A surface made of helix ends and short loops offers a binder an awkward mixture: small nonpolar patches, exposed backbone and flexible charged side chains. The binder must cover the first, supply hydrogen-bond partners for the second and complement the third. Here a nanobody faces such a site on a glycosyl transferase family protein from Pseudomonadota. The structures and binding effects described are computed estimates that only experiment could confirm.

Target sequence: MLLAARLLWDKGVGEYIQACRYLLAQGREIRFLLAGSSDLGNPAAIPEDVIRAWVNEGIVEWLGHVSDMRALLGSVDLVVLPSYREGLPTILVEAAACGLPLIATDVPGCREVVTDGADGLLVPVRDARALACAIARLTDDRPLAARLGAAARRKVELFFDERIVTQLTLGVYEELLIDVPRR

Starting nanobody: QVQLQESGGGLVQAGGSLRLSCAAAGRTDSITMYGWFRQAPGKEREFVGTMFLIDGEIYYADSVKGRFIISRDNAKNTVYLQMNSLKPEDTAVYYCAAFDKRLRRPRPFHYWGQGTQVTVSS

Predicted structure:
């Protein structure tokens, strides 16, 4: 299971960690991955020593900056983004294109990608218990997870088809939505 | 190496109490959580409760929350499960388990005790 973002508190990393603790406490066999770097210039950034403490406790595996996000997404079963706010959450779009099941917070930006129960799950912001329950639901019900992932992929593919009709915005389209890391 | 030994099981009437002990021995300096699990005959092992050692936070299964209390004696390197208001449904073999942060395997608990039988009569 993967959270991939800049490591800011507003990305809900705290709630992710608490959900991971709860699921580990239950004895669940889940690998929890955390991808991204700490941004030292941002006051909302999570200090590296805090992240290292989570790793040292055995809660998550920290991957740091990932240059090949598509390869990482091919190696995981579930993507979560429990952000307090988002513009367009490109990680959710990328994960949907890979057919991965998605869990996100019920905020406007995440609602642009995920419709609850149709192509992913939405949970309340700042609610680590609800996040843990949604993760458990998808890990316990593999047919549901597969159905949601397939629906998410179809939605993203349809979105691309609609954007082809408006070819005048092609460059903006590639920059905004689906530009898999170029490097 | 870590060895875990449960004790304190037995027969008790419904509504009664028992306290289980889990003595930990060996190289325990890398243990970051202790858990209690139980298994009734013909059923899968189920989560009861887990204590995280770094901050003392405790998670309980909903079926035991408010009735069971996990505590630890650092001096004796022993974890306890106080079981109150016992029900016949609590009848099971109870296991102590420990997570070693150095092992970083998919399995969250690496060491298990042999178990102690708890039987709750109606």
């Amino acid at each position: 299971m993967l959270l991939a973002a800049r490591l800011l508190w507003d990305k809900g990393v705290g709630e992710y960690i608490q959900a991971c603790r709860y699921l580990l406490a239950q004895g669940r066999e889940i690998r929890f991955l955390l991808a991204g770097s700490s941004d030292l210039g941002n006051p909302a950034a999570i200090p590296e020593d805090v992240i290292r403490a989570w790793v040292n406790e055995g809660i998550v595996e920290w991957l740091g900056h990932v240059s090949d996000m598509r390869a990482l997404l091919g190696s995981v079963d579930l993507v979560v983004l429990p952000s307090y706010r988002e513009g367009l959450p490109t990680i959710l779009v990328e994960a949907a294109a890979c057919g991965l099941p998605l869990i996100a917070t019920d905020v406007p930006g995440c609602r642009e990608v995920v419709t609850d129960g149709a192509d992913g799950l939405l949970v309340p912001v700042r609610d680590a218990r609800a996040l843990a329950c949604a993760i458990a639901r998808l890990t316990d019900d593999r047919p549901l997870a597969a159905r949601l992932g397939a629906a998410a992929r179809r939605k993203v593919e349809l979105f691309f088809d609609e954007r082809i009709v408006t070819q005048l915005t092609l460059g903006v389209y590639e920059e905004l939505l689906i530009d898999v890391p170029r490097r | 190496q870590v060895q875990l030994q449960e004790s304190g099981g037995g027969l008790v009437q419904a509504g009664g109490s028992l306290r289980l002990s889990c003595a930990a021995a060996g190289r325990t300096d890398s243990i970051t959580m202790y858990g209690w699990f139980r298994q009734a005959p013909g059923k899968e092992r189920e989560f009861v409760g887990t204590m995280f050692l770094i901050d003392g936070e405790i998670y309980y299964a909903d079926s035991v929350k408010g009735r069971f209390i996990i505590s630890r004696d650092n001096a004796k390197n022993t974890v306890y499960l106080q079981m109150n208001s016992l029900k016949p449904e609590d009848t099971a073999v109870y296991y102590c388990a420990a997570f070693d942060k150095r092992l970083r395997r998919p399995r969250p608990f690496h060491y298990w005790g042999q178990g102690t039988q708890v039987t709750v009569s109606s």

Residues are numbered sequentially along each chain, without an antibody numbering scheme. On the target, a helix bearing R21, L24 and A25 runs into a loop at G27, and a second helix ends at N56 and E57, just before G58. The binder's CDR2 lies against the first helix, with D55 and its own E57 forming salt bridges to target R21. Framework residues F37 and F47 cover that helix's end, CDR1 reaches the second helix, and CDR3 lies along the loops.

## Step 1: Two threonines

In complex with the target, the T32->D + T50->S variant is predicted to lose a great deal of affinity. In CDR2, S50 preserves the threonine's hydrogen bond to the backbone of target A25, and binder M33 gains contact with that alanine. In CDR1, however, T32 hydrogen-bonds to the backbone of target E57, whereas D32 only grazes it. A carboxylate beside a glutamate is the likelier culprit, though the swaps are not separated.

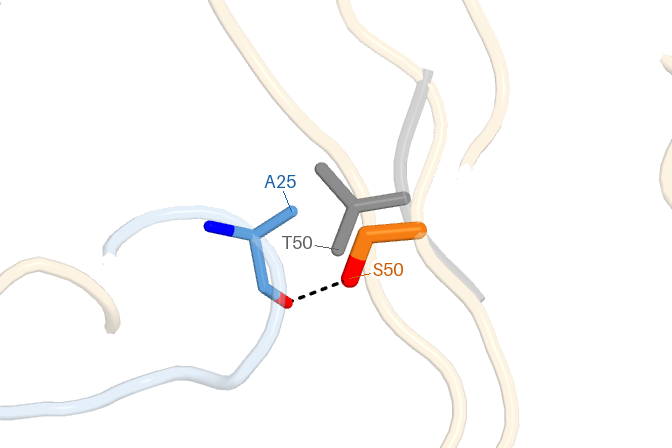
T50->S beside target A25, with the old side chain gray, the new one orange and target residues blue. The close-ups each come from a single predicted structure, whose polar contacts are dashed; the text goes by what most predictions agree on, which may be fewer bonds.

## Step 2: Two phenylalanines

With F52->Y + F109->M, the modelled grip on the target loosens sharply. Originally, F52 in CDR2 rests against target R21 and A25, and F109 in CDR3 covers target G27. The variant cannot be placed reliably, so its contacts are unknown. Glycine leaves backbone exposed, which may suit a flat ring better than a flexible methionine.

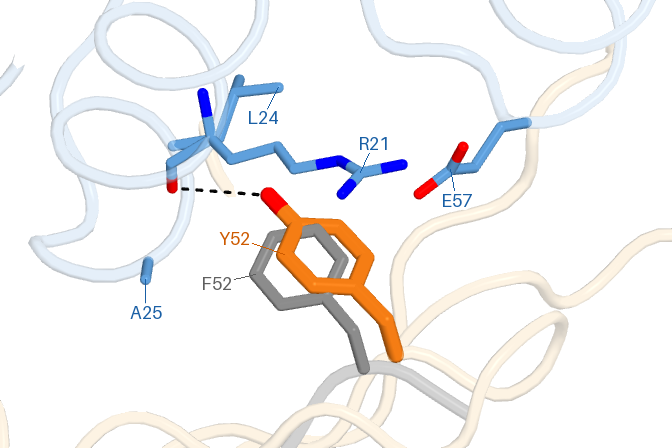
F52->Y with target R21, L24, A25 and E57.

## Step 3: A hydroxyl and a glycine

Once F52->Y + P106->G is introduced, the nanobody is predicted to bind more tightly. Y52 stays against target R21, trading the A25 contact for a hydrogen bond to the arginine's backbone. In CDR3, P106 skims target R28, E29 and I30, and G106 skims only E29, so any benefit there may come from backbone freedom. Tyrosine is evidently tolerated, which casts suspicion on M109 in step 2. Both swaps are carried forward.

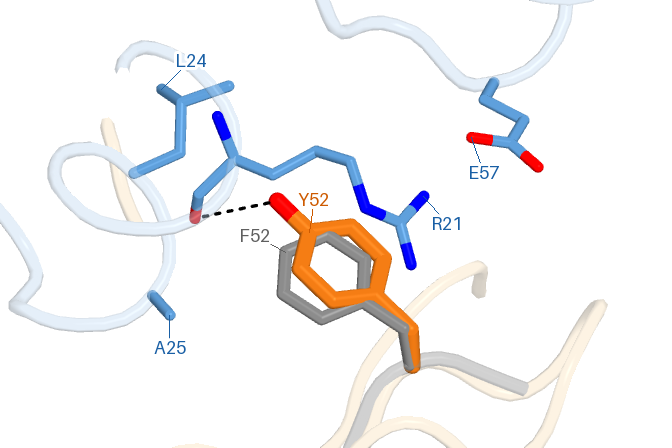
F52->Y among target R21, L24, A25 and E57.

## Step 4: Exchanging basic residues

If K101->R + R107->K were made, predicted binding would probably be little changed. Both CDR3 swaps conserve positive charge. R101, like the lysine, merely brushes target N56, E57 and G58, while position 107 goes from no persistent contact to a glancing one with target E29. The pair is not kept.

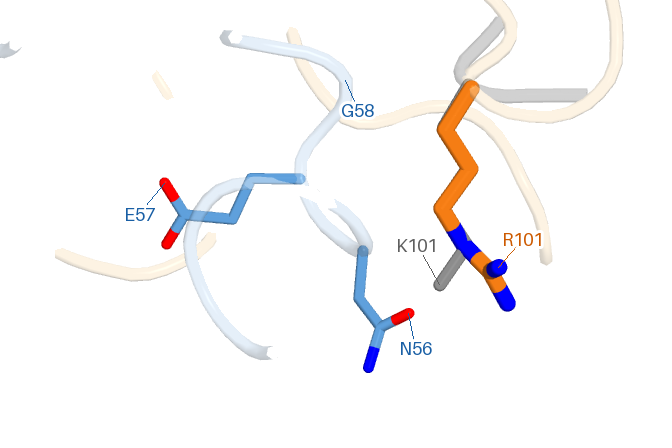
K101->R near target N56, E57 and G58.

## Step 5: The flanks of CDR2

Against the best design so far, I54->L + Y59->T is predicted to leave a far poorer binder. Binder I54 leans on target E57, while Y59 hydrogen-bonds to target Q18 and spreads across R21, Y22 and A25. No dependable pose emerges for the variant. Threonine is probably too short to cover that stretch of helix, although the altered branching at 54 may also matter.

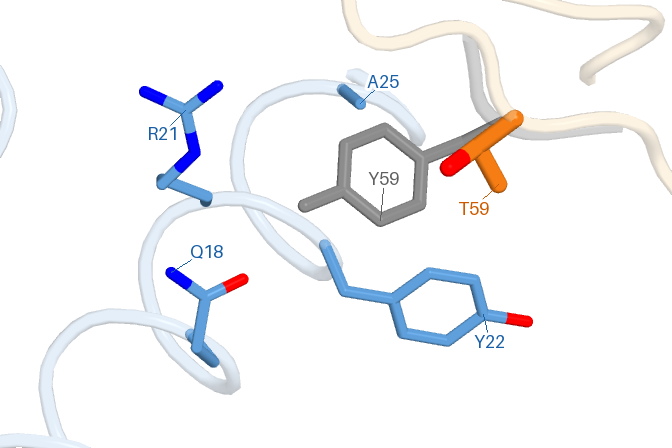
Y59->T laid onto the earlier design's pose, with target Q18, R21, Y22 and A25.

## Step 6: Charge in CDR2

The Y52->R + D55->F variant seems, in prediction, to bind far less strongly than the best design so far. Both original residues engage target R21, Y52 through its backbone and D55 through a salt bridge. The variant's position is uncertain, but removing an acid and adding a cation beside an arginine plausibly turns attraction into repulsion.

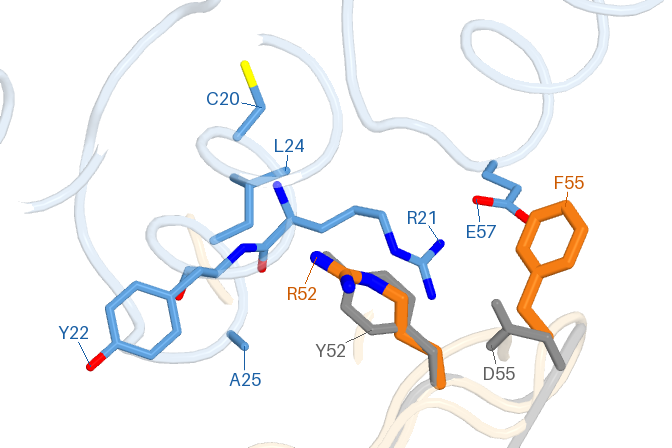
Y52->R + D55->F laid onto the earlier design's pose, around target R21, L24, A25 and E57.

## Step 7: Facing the first helix

The computed effect of T50->R + Y52->N is a large fall in affinity. In CDR2, T50 and Y52 hydrogen-bond to the backbone of target A25 and R21, respectively. Modelling finds no convincing arrangement for their replacements. Arginine may be too bulky where threonine fits against the helix, and asparagine lacks the reach of a ring.

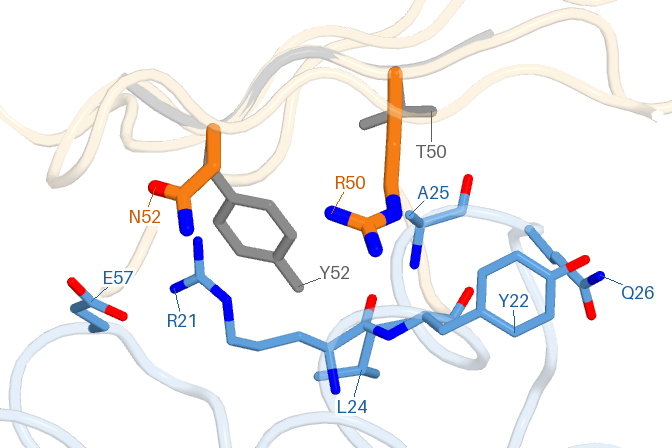
T50->R + Y52->N laid onto the earlier design's pose, near target R21, L24, A25 and Q26.

## Step 8: Moving a ring within CDR3

The predicted grip of the F99->L + P108->Y variant loosens greatly. Binder F99 lightly touches target E57 and G58, which L99 no longer reliably reaches. P108 lies along target G27, R28 and E29, and Y108 retains G27 and E29. These modest losses hardly explain so large a decline; the shape of CDR3 may be disturbed.

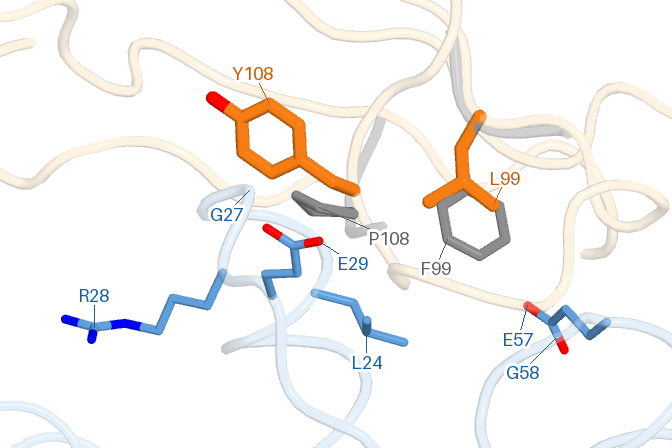
P108->Y + F99->L with target G27, R28, E29, E57 and G58.

## Step 9: Amides for rings

Once Y52->Q + F99->N is introduced, the nanobody is expected to become a much weaker binder. The swaps remove the CDR2 ring beside target R21 and the CDR3 ring near target E57 and G58, and the variant has no trustworthy pose. Amides can form hydrogen bonds but offer little nonpolar surface, which either position may need.

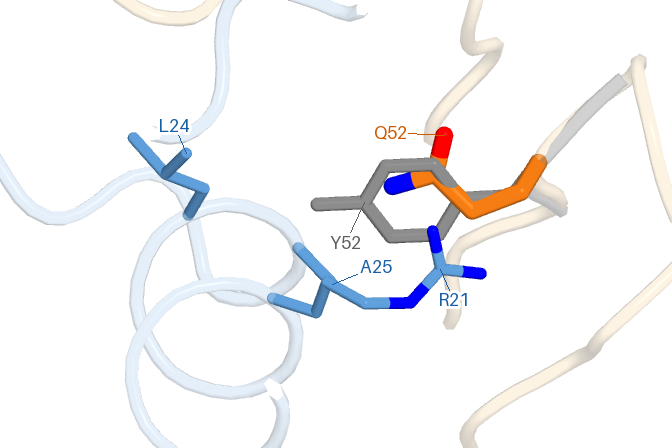
Y52->Q laid onto the earlier design's pose, with target R21, L24 and A25.

## Step 10: Side chain and backbone in CDR3

If K101->R + P108->G were made, modelled binding would probably improve. Where K101 only skims the second helix, R101 now rests against target N56 and hydrogen-bonds to it. G108 has less contact with target G27, R28 and E29 than proline does, but binder R105 settles against target G58. Since R101 forms no such bond in step 4, glycine may let the loop bring its arginines into position. Both swaps join the best design so far.

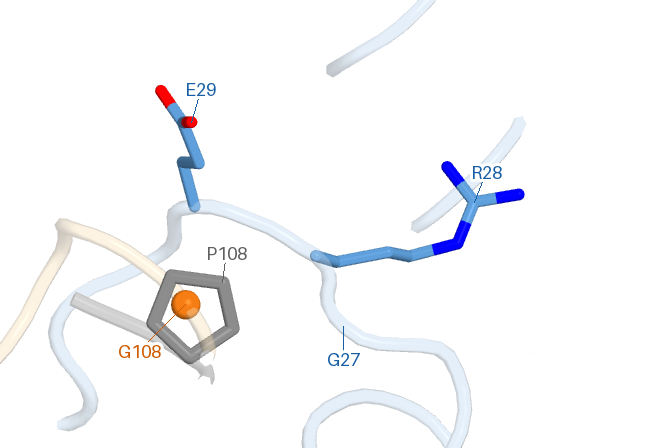
P108->G beside target G27, R28 and E29.

## Step 11: Two hydroxyls

Against the best design so far, T32->V + Y52->F is predicted to leave binding essentially unchanged. V32 keeps CDR1 against target E57 without the backbone hydrogen bond. F52 likewise gives up the bond to target R21 but gains contact with A25, which binder M33 loses. Shape appears to matter more than these hydroxyls. Neither swap is adopted.

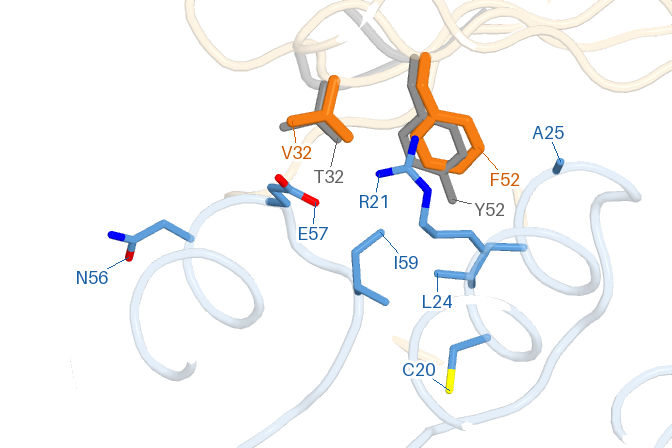
Y52->F + T32->V with target R21, L24, A25, N56 and E57.

## Step 12: Positions 52 and 106 again

The computed Y52->F + G106->P variant seems to bind less strongly than the best design so far. F52 again replaces the hydrogen bond to target R21 with an A25 contact, which binder M33 loses. P106 brushes only target I30, where glycine also skims E29 and R31, and binder R105 leaves target G58 and E61. Given step 11, the stiffer loop is the likelier cause.

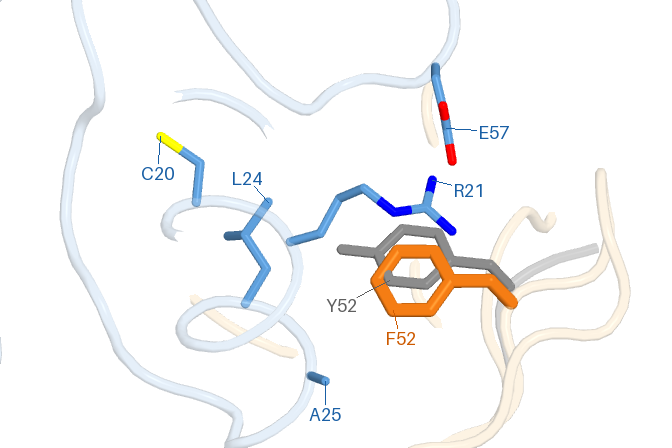
Y52->F with target C20, R21, L24, A25 and E57.

## Step 13: Valine and proline

For the complex, T32->V + G108->P is predicted to be an affinity-reducing change. V32 again lacks the hydrogen bond to target E57. Yet P108 presses against target L24, G27 and R28, binder G106 gains a backbone hydrogen bond with target I30, and binder R107 meets target E29. These gains do not account for the outcome. Binder R105 does lose target G58, as in step 12, suggesting that its placement counts for more.

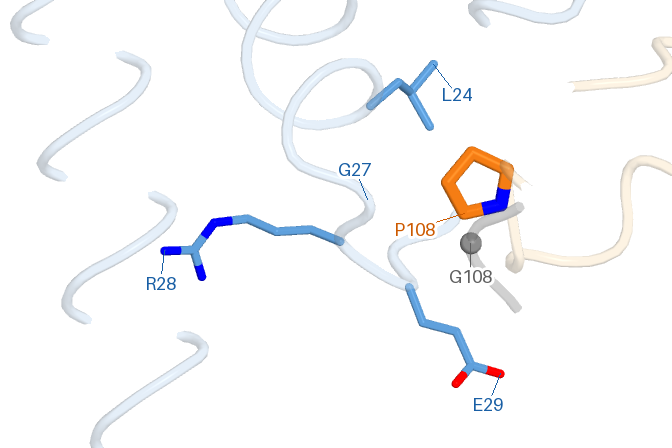
G108->P against target L24, G27, R28 and E29.

## Step 14: Larger residues in CDR3

With G106->Y + F109->R, the computed grip becomes far looser. Y106 loses glycine's light touch on target E29, I30 and R31, and R109 abandons target G27. The loop rearranges: binder R104 replaces R105 against target G58, and binder G108 hydrogen-bonds to target E29 through backbone. Losing the ring at 109 may be costly, as in step 2, but Y106 could share the blame.

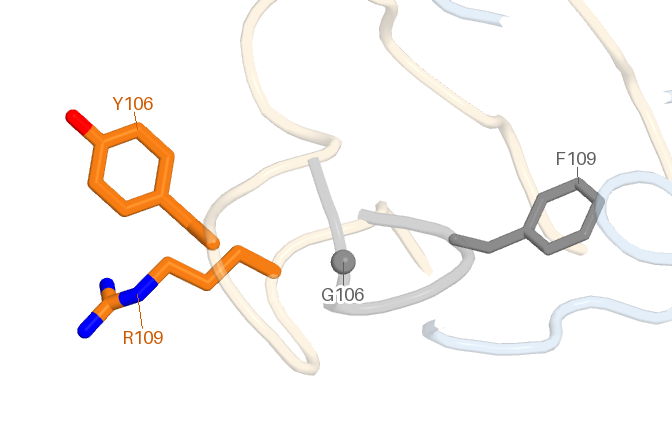
F109->R + G106->Y, with the old binder laid onto the new pose and no target residue close enough to draw.

## Step 15: Another acid in CDR2

Once Y52->F + G56->D is introduced, the nanobody is predicted to bind about as tightly as the best design so far. F52 again sits against target R21 and A25 without a hydrogen bond, and binder M33 loses A25. Neither glycine nor aspartate at 56 makes lasting contact, so the added charge apparently finds no partner. The pair is set aside.

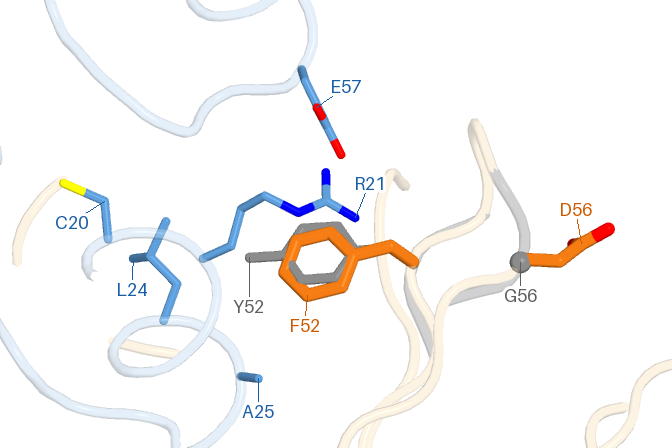
Y52->F + G56->D with target C20, R21, L24, A25 and E57.

## Step 16: Histidine and glycine

If Y52->H + D55->G were made, predicted binding would probably be severely compromised. The swaps remove both the tyrosine that meets target R21 and an aspartate that pairs with it, and the variant cannot be placed with confidence. As in step 6, the lost salt bridge is a plausible cause, though the smaller, more polar ring may contribute.

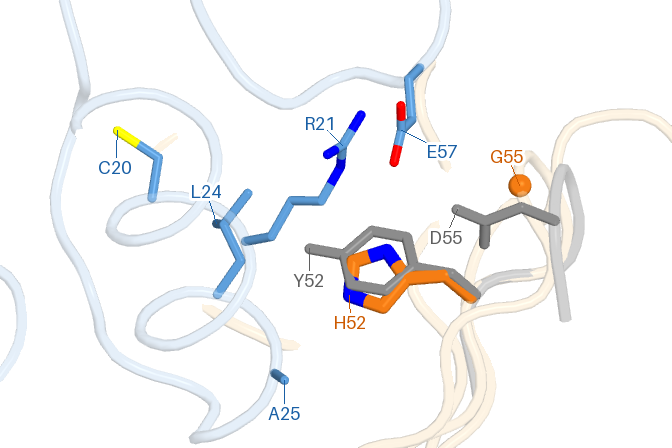
Y52->H + D55->G laid onto the earlier design's pose, near target R21, L24, A25 and E57.

## What this target wants

The best design overall comes from step 10 and carries F52->Y + K101->R + P106->G + P108->G. It is predicted to bind far better than the start, with a confidently modelled interface.

Final nanobody: QVQLQESGGGLVQAGGSLRLSCAAAGRTDSITMYGWFRQAPGKEREFVGTMYLIDGEIYYADSVKGRFIISRDNAKNTVYLQMNSLKPEDTAVYYCAAFDRRLRRGRGFHYWGQGTQVTVSS

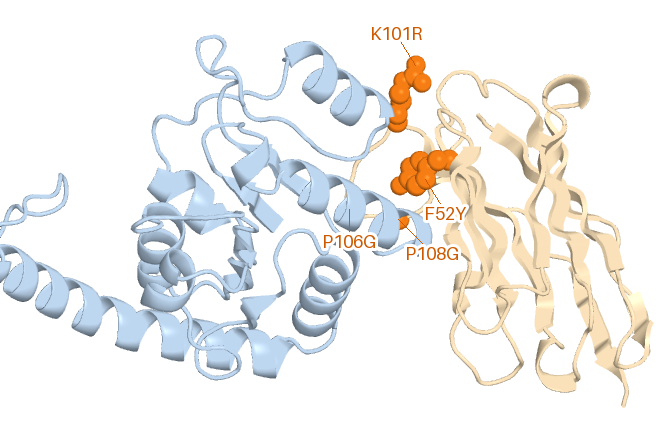
The final complex, with the target pale blue, the binder pale orange and side chains that differ from the start as orange spheres.

The predictions favor surrounding target R21 with the binder's acids, D55 and E57, and its rings, Y59 and either tyrosine or phenylalanine at 52. Small T50 bonds to the backbone of target A25, while binder M33, F37, F47 and F109 cover the helix end and target G27. Against target E57, the binder has I54 and an uncharged residue at 32, threonine or valine.

In CDR3, they favor glycines at 106 and 108, apparently because these let R101 reach target N56 and R105 lie along target R31, G58 and E61.

They disfavor an acid at 32, bulk at 50, proline or tyrosine at 106 and 108, and loss of D55 or the rings at 52, 59, 99 and 109. Because every swap comes with a partner, these individual preferences remain inferences.